Designing a minibinder against a cyanobacterial DUF4388 protein

The target was a DUF4388 domain-containing protein from Cyanobacteriota, and the sequence used may be just one domain of it.

Target sequence: MKQENELPFGSDILADLQRGKLMIVNARKRNGLILYKDFHAEFAGPGSAVGGSFDMACQRVLPVGNFSLLEPESDEDRQKAYLIRRQWIRFTKQVTDEPQPIQRAQKILTQFEAFFDAQTVAQMPDEAFARLVGVLPQTVHMVRRSGGDSDGSRR

Starting binder, 82 residues: MTEEEEEEEEEEFYKIVEIFDKILDILEEELDEARANGGDEDAKALAVLIKAIQDALIDILFLFFASYFSRAADREAERERQ

The site centred on a helical stretch of the target carrying hydrophobic Leu83, Ile84, Trp88 and Phe91, polar Gln87 and Gln94, and basic Arg86 and Arg90. Nearby lay Phe115, Pro46 and a basic loop spanning Ala27 to Arg30. The binder met this surface with two helices. All structures here were computed, and every verdict on binding came from a predicted score for the interface, with nothing measured.

The opening round made Q54I+A66L, and the modelled interface improved. Both positions lay on the binder's second helix. Gln54 had only grazed the target's Gln94, whereas Ile54 rested against it and Arg90. Ala66 had no stable partner, whereas Leu66 reached the target's Phe115. Added nonpolar contact plausibly helped, though neither mutation could take the credit alone. This variant became the current lead.

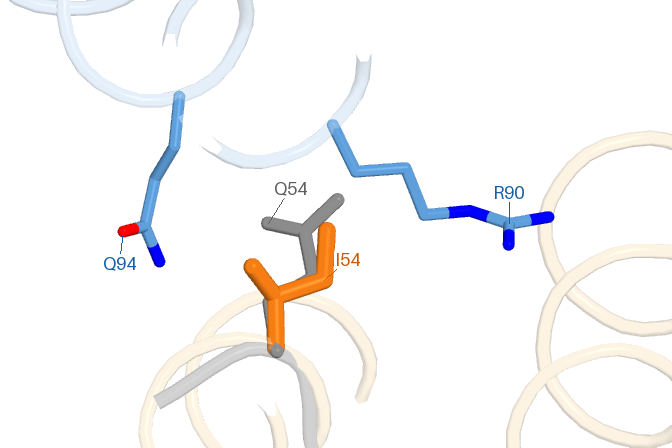
Q54I beside the target's Arg90 and Gln94, with the old side chain gray, the new one orange and target residues blue. Dashes in these pictures mark polar contacts in a single prediction; the discussion ignores those that don't recur across predictions.

Round 2 tried V17Y+F69Q, and the predicted effect was strongly negative. On the first helix, Tyr17 kept valine's contacts with the target's Leu83 and Gln87 and added Ile84. On the second, Phe69 had covered the target's Arg28, Lys29, Arg30, Pro46 and Phe115, of which Gln69 kept only Arg28. The binder shifted, and its Phe13 left the target's Ile84. The bulky tyrosine may have displaced it, but the two mutations were not separated.

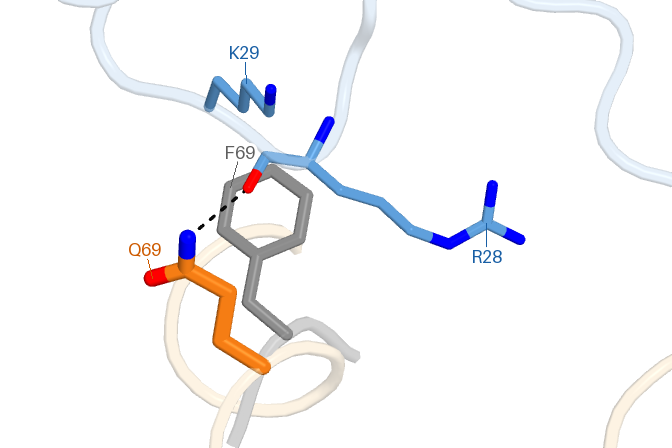
F69Q near the target's Arg28 and Lys29, with the old binder laid onto the new pose.

With F62I+F69W in round 3, the modelled interface deteriorated sharply. Trp69 preserved the old contacts and added a hydrogen bond to the backbone of the target's Ala27. On the same helix, Phe62 had nestled among the target's Trp88, Phe91, Ala114 and Phe115, but Ile62 reached only the two phenylalanines. Poorer filling of this hydrophobic patch was a likely cause, although the tryptophan could also have contributed.

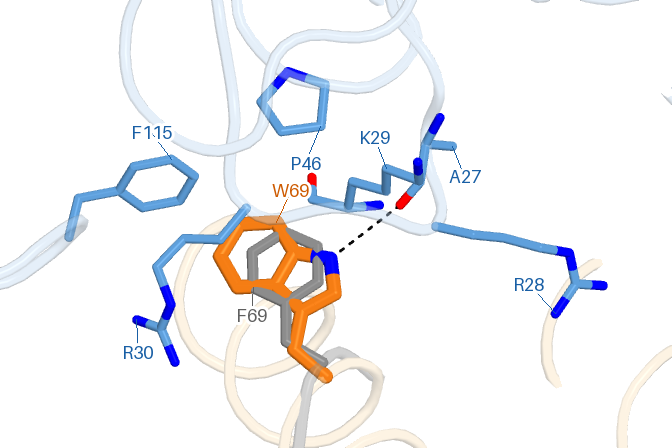
F69W among the target's Ala27, Arg28, Lys29, Arg30, Pro46 and Phe115.

Round 4 tested L66Q, which left the score about level. Leucine's packing against the target's Phe115 gave way to glancing contacts with Arg30, Ala114 and Phe115. The leucine therefore seemed dispensable, hinting that Ile54 mattered more in round 1. The current lead retained Leu66.

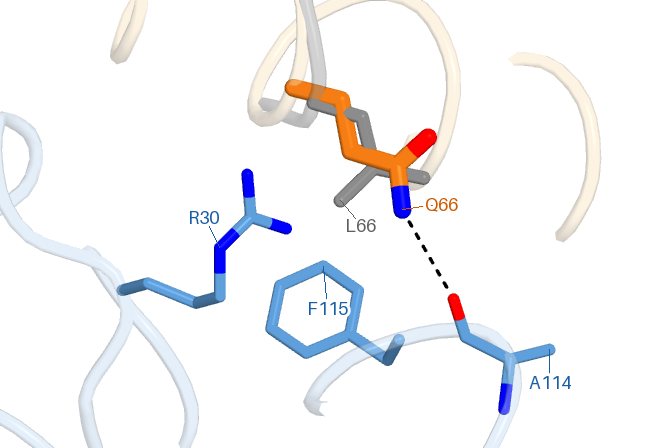
L66Q near the target's Arg30, Ala114 and Phe115.

The predicted effect of Y68M+F69Q, in round 5, was neutral. On the second helix, Met68 still lay against the target's Ala27 and Arg28 but lacked tyrosine's hydrogen bond to Arg28. Gln69 gave up Pro46 and Phe115, yet hydrogen-bonded to the target's Arg30 and Lys29 backbone. Polar bonds apparently could replace aromatic packing beside this loop, which cast more suspicion on Tyr17 in round 2. Neither mutation was kept.

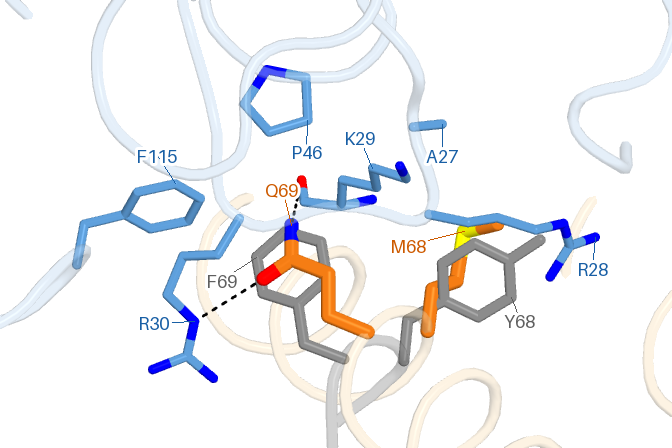
F69Q and Y68M by the target's Ala27 to Arg30 loop, Pro46 and Phe115.

Round 6 introduced E18Y, with no appreciable change in the score. Glutamate and tyrosine alike only brushed the target's Leu83 from the first helix. At this apparently peripheral position the ring found nothing new to cover, and Glu18 stayed.

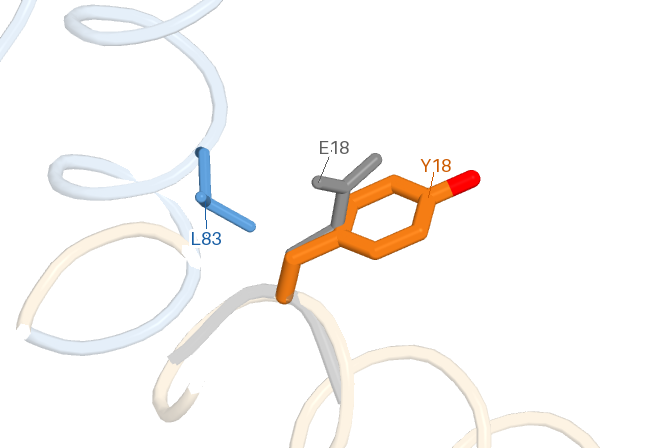
E18Y next to the target's Leu83.

F62M+F65Q, in round 7, was far inferior by the score. Of the target residues around Phe62, Met62 held only Phe115. One helical turn along, Phe65 had touched the target's Ala27, Pro46, Trp88 and Phe115, while Gln65 kept just Pro46, adding a hydrogen bond to its backbone. That bond probably could not repay the burial lost with both rings, though their separate shares were unknown.

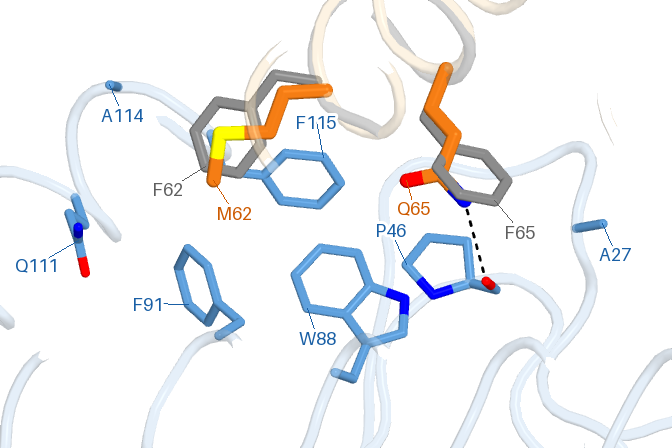
F62M and F65Q with the target's Ala27, Pro46, Trp88, Phe91, Gln111, Ala114 and Phe115.

In round 8, F13L+F62Y had a large negative predicted effect. Leu13, on the first helix, lost phenylalanine's contact with the target's Ile84. Tyr62 retained only the target's Phe115, perhaps because its hydroxyl fitted poorly in the hydrophobic patch. Isoleucine, methionine and tyrosine at position 62 had all lost the target's Trp88 and Ala114. This suggested a specific fit for phenylalanine, although each had come with another mutation.

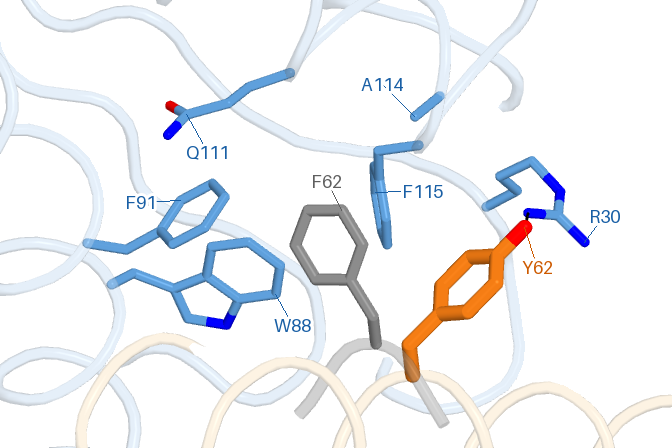
F62Y with the target's Arg30, Trp88, Phe91, Gln111, Ala114 and Phe115.

Round 9 combined D21Y+I58G, and the modelled interface deteriorated badly. From the first helix, Asp21 had formed salt bridges with the target's Arg86 and Arg90. Tyr21 still touched Leu83 and hydrogen-bonded to Gln87, but could not pair with those charges. On the second helix, Gly58 lost isoleucine's contact with the target's Phe91, and the binder moved. Both the missing charge and glycine's tendency to weaken helices were plausible causes.

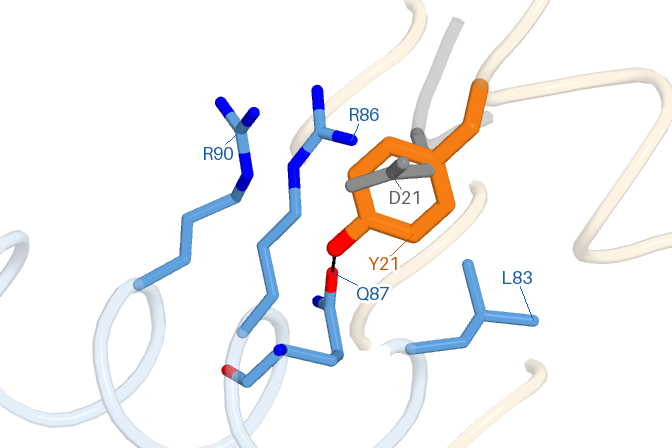
D21Y facing the target's Leu83, Arg86, Gln87 and Arg90.

L61I, in round 10, proved inferior by the score. Either side chain packed against the target's Gln87 from the second helix, but the neighbours suffered. The binder's Phe62 lost the target's Phe91, and its Phe65 lost Trp88 and Phe115. Isoleucine branches closer to the backbone than leucine, and that shape may have unsettled the aromatic packing.

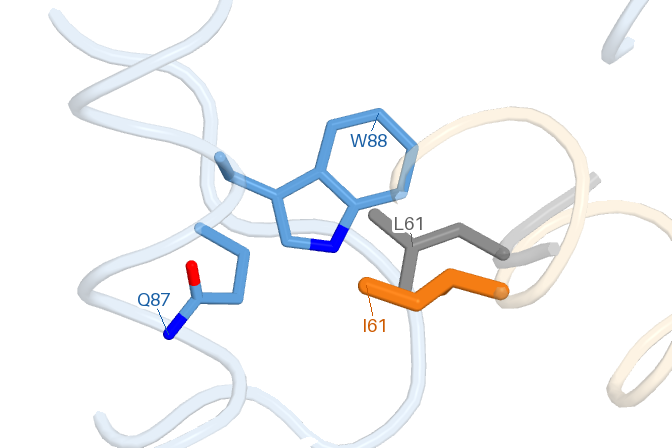
L61I beside the target's Gln87 and Trp88.

For D21L+F69K in round 11, the predicted effect was severely negative. The binder could not be placed reliably, so there were no new contacts to interpret. On chemical grounds, Leu21 removed the acid that had paired with the target's Arg86 and Arg90, while Lys69 put a positive charge by its Arg28, Lys29 and Arg30. Either could have been costly.

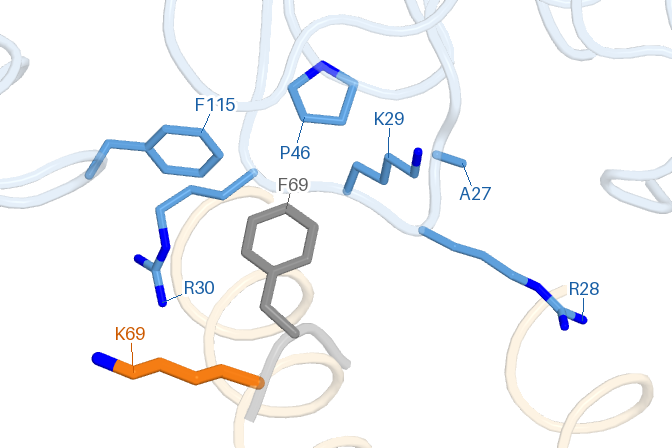
F69K, laid onto the earlier design's pose, with the target's Ala27 to Arg30 loop, Pro46 and Phe115.

Round 12 made I58Q, and the result was superior by the score. Ile58 had lain against the target's Phe91, whereas Gln58 packed along Arg90 and the binder settled into a new position. Its Lys51 moved away from the target's like-charged Lys107 and formed a salt bridge with Asp97, while its Asp55 gained a backbone hydrogen bond with the target's Gln94. The benefit seemed to come from this rearrangement, even though Ile54 lost the target's Arg90. The variant became the current lead, carrying Q54I+I58Q+A66L.

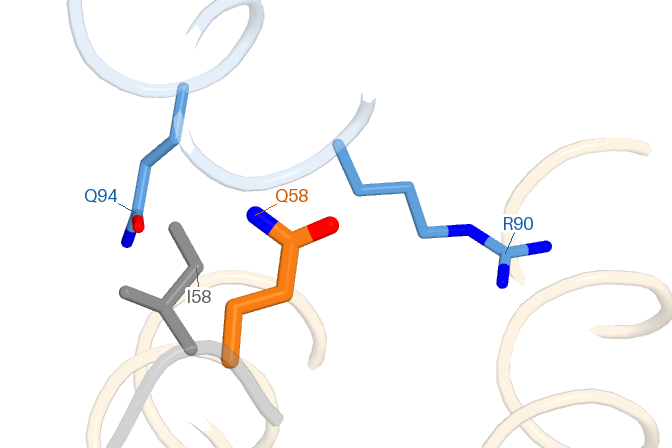
I58Q near the target's Arg90 and Gln94, with the old binder laid onto the new pose.

After D74S+E76K in round 13, the modelled interface deteriorated. Late in the second helix, Asp74 had formed a salt bridge with the target's Arg30, and Glu76 had touched Arg28. Neither replacement held a stable contact. The binder shifted, and its Lys51 lost the bridge to the target's Asp97. Making this end more positive probably suited the basic loop poorly.

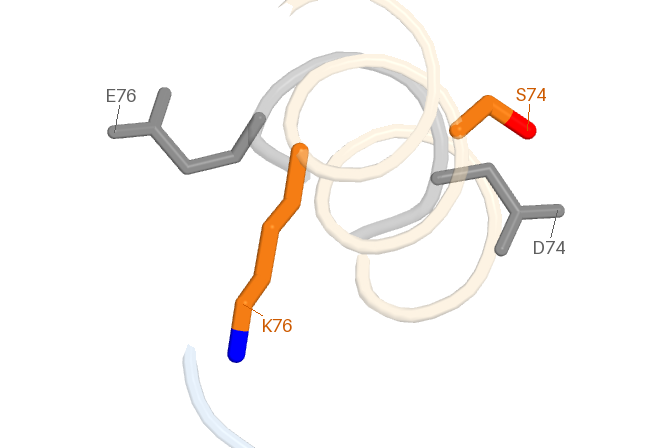
E76K and D74S, with the old binder laid onto the new pose and no target residue close enough to draw.

Round 14, V17A+E76Q, made little difference to the score. Ala17 only skimmed the target's Leu83 and Ile84, where valine had packed on Leu83 and Gln87. Gln76 preserved the contact with the target's Arg28. A small residue thus seemed acceptable at 17 and a negative charge optional at 76, but the current lead stood.

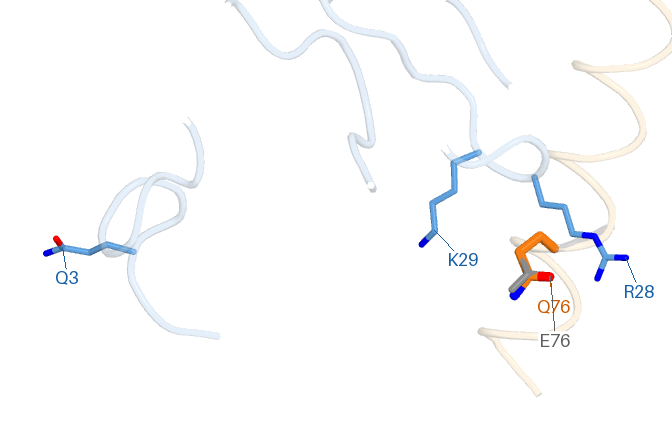
E76Q near the target's Gln3, Arg28 and Lys29.

E28K+R79K followed in round 15, with an essentially neutral predicted effect. On the binder's first helix, Lys28 gave up glutamate's salt bridge to the target's Arg90. Near the binder's end, Lys79 remained a positive charge close to the target's Arg28. The lost bridge may have been redundant, since the binder's Asp21 and Asp25 also paired with that same Arg90. The pair was not adopted.

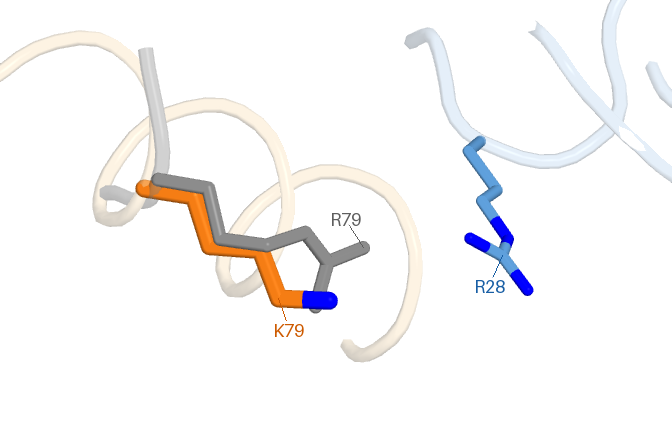
R79K near the target's Arg28.

Round 16 tried S70Y, and the score held roughly steady. Ser70, on the second helix, had hydrogen-bonded to the target's Arg30. Tyr70 packed against Arg30 and Phe115 and hydrogen-bonded to the target backbone at Ala114, Phe115 and Phe116. The contacts did not explain why this richer network brought no gain, and serine was retained.

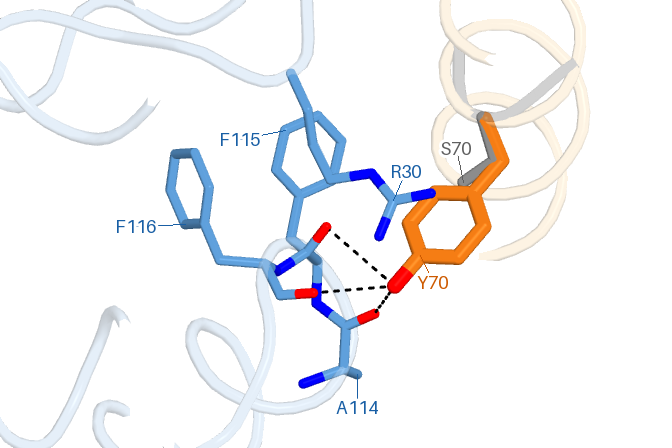
S70Y with the target's Arg30, Ala114, Phe115 and Phe116.

Round 17 paired D21Y+L61D, which was markedly inferior by the score. Tyr21 lay against the target's Leu83, Arg86 and Arg90, without aspartate's salt bridges or its hydrogen bond to Gln87. Asp61 hydrogen-bonded to the target's Gln87 but set a charge against Phe91, where leucine had been a natural match. The binder's Asp55 also lost its bonds to the target's Gln94. Removing a paired charge and placing another in nonpolar surroundings could both have hurt.

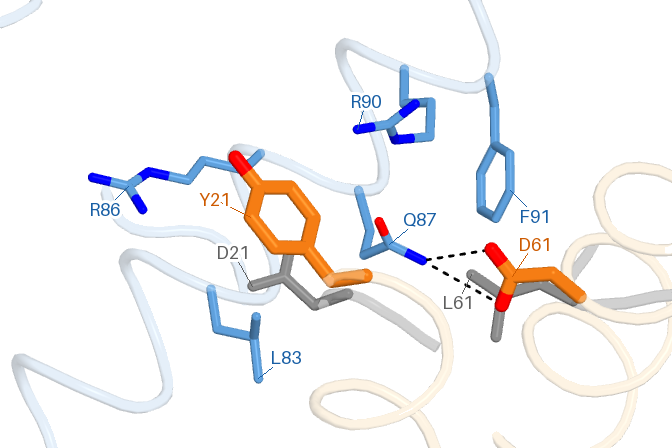
D21Y and L61D with the target's Leu83, Arg86, Gln87, Arg90 and Phe91.

The predicted effect of S70D+A72L, in round 18, was negative. Despite its complementary charge, Asp70 made only marginal contact with the target's Arg30, losing serine's hydrogen bond. Nearby, Leu72 pressed on the target's Arg28, which alanine had merely grazed. The binder shifted and its Lys51 parted from the target's Asp97, so the cost may have arisen far from either mutation.

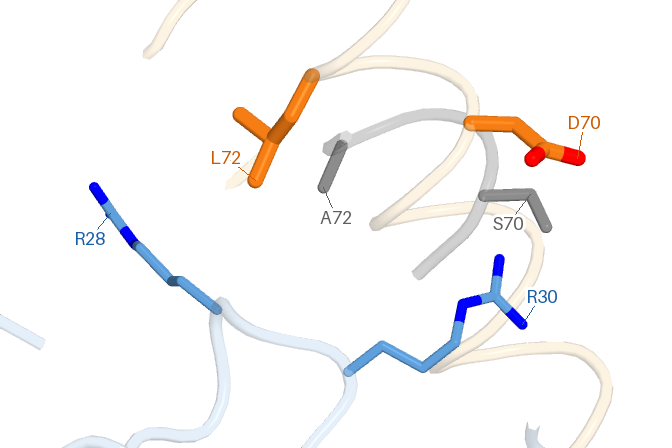
A72L and S70D by the target's Arg28 and Arg30, with the old binder laid onto the new pose.

In round 19, D59H left the score much as it was. Asp59, on the second helix, had hydrogen-bonded to the target's Gln94, while His59 found no lasting partner. The binder's Gln58 picked up contact with that glutamine, perhaps compensating. The mutation was not carried forward.

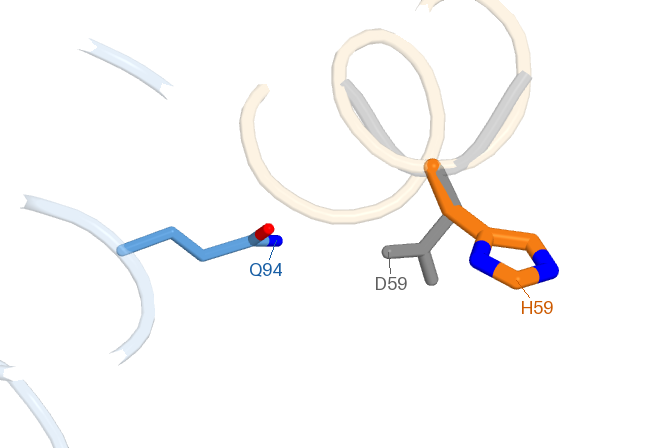
D59H near the target's Gln94.

The best design overall was therefore the one from round 12, Q54I+I58Q+A66L. It was far superior to the start by the score, and its interface was predicted with confidence.

Final sequence: MTEEEEEEEEEEFYKIVEIFDKILDILEEELDEARANGGDEDAKALAVLIKAIIDALQDILFLFFLSYFSRAADREAERERQ

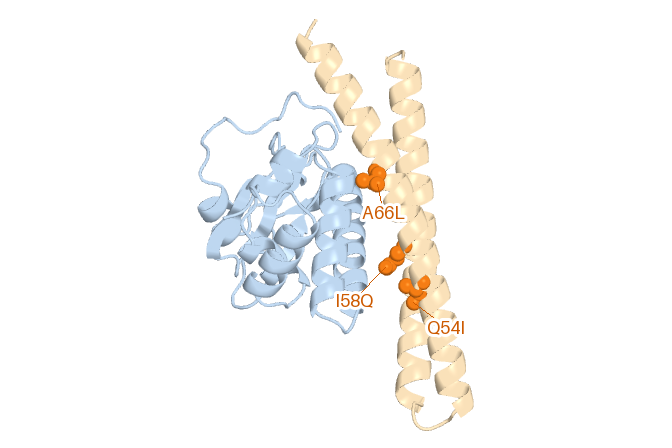
The final complex, with the target pale blue, the binder pale orange and the side chains that differ from the start as orange spheres.

The predictions favored a hydrophobic core on the binder's second helix, with Leu61, Phe62 and Phe65 covering the target's Phe91 and, through Phe65, its Trp88. On the first helix they favored Asp21, facing the target's Arg86 and Arg90. Only Leu61 among these was tested alone, so the case for the others rested on paired mutations. Gln58 was preferred to isoleucine, apparently because it let the binder's Lys51 reach the target's Asp97. Ile54 came with the early gain, but was not among the final contacts.

Beside the target's basic loop, the predictions accepted phenylalanine at binder position 69, or glutamine together with Met68, and supported keeping Ser70 and Asp74. Binder positions 18, 28, 59 and 66 tolerated the changes tried. The predictions argued against replacing the core phenylalanines, putting isoleucine or aspartate at 61, glycine at 58 or a bulky ring at 17, removing the acid at 21, and adding positive charge opposite the target's Arg28 to Arg30.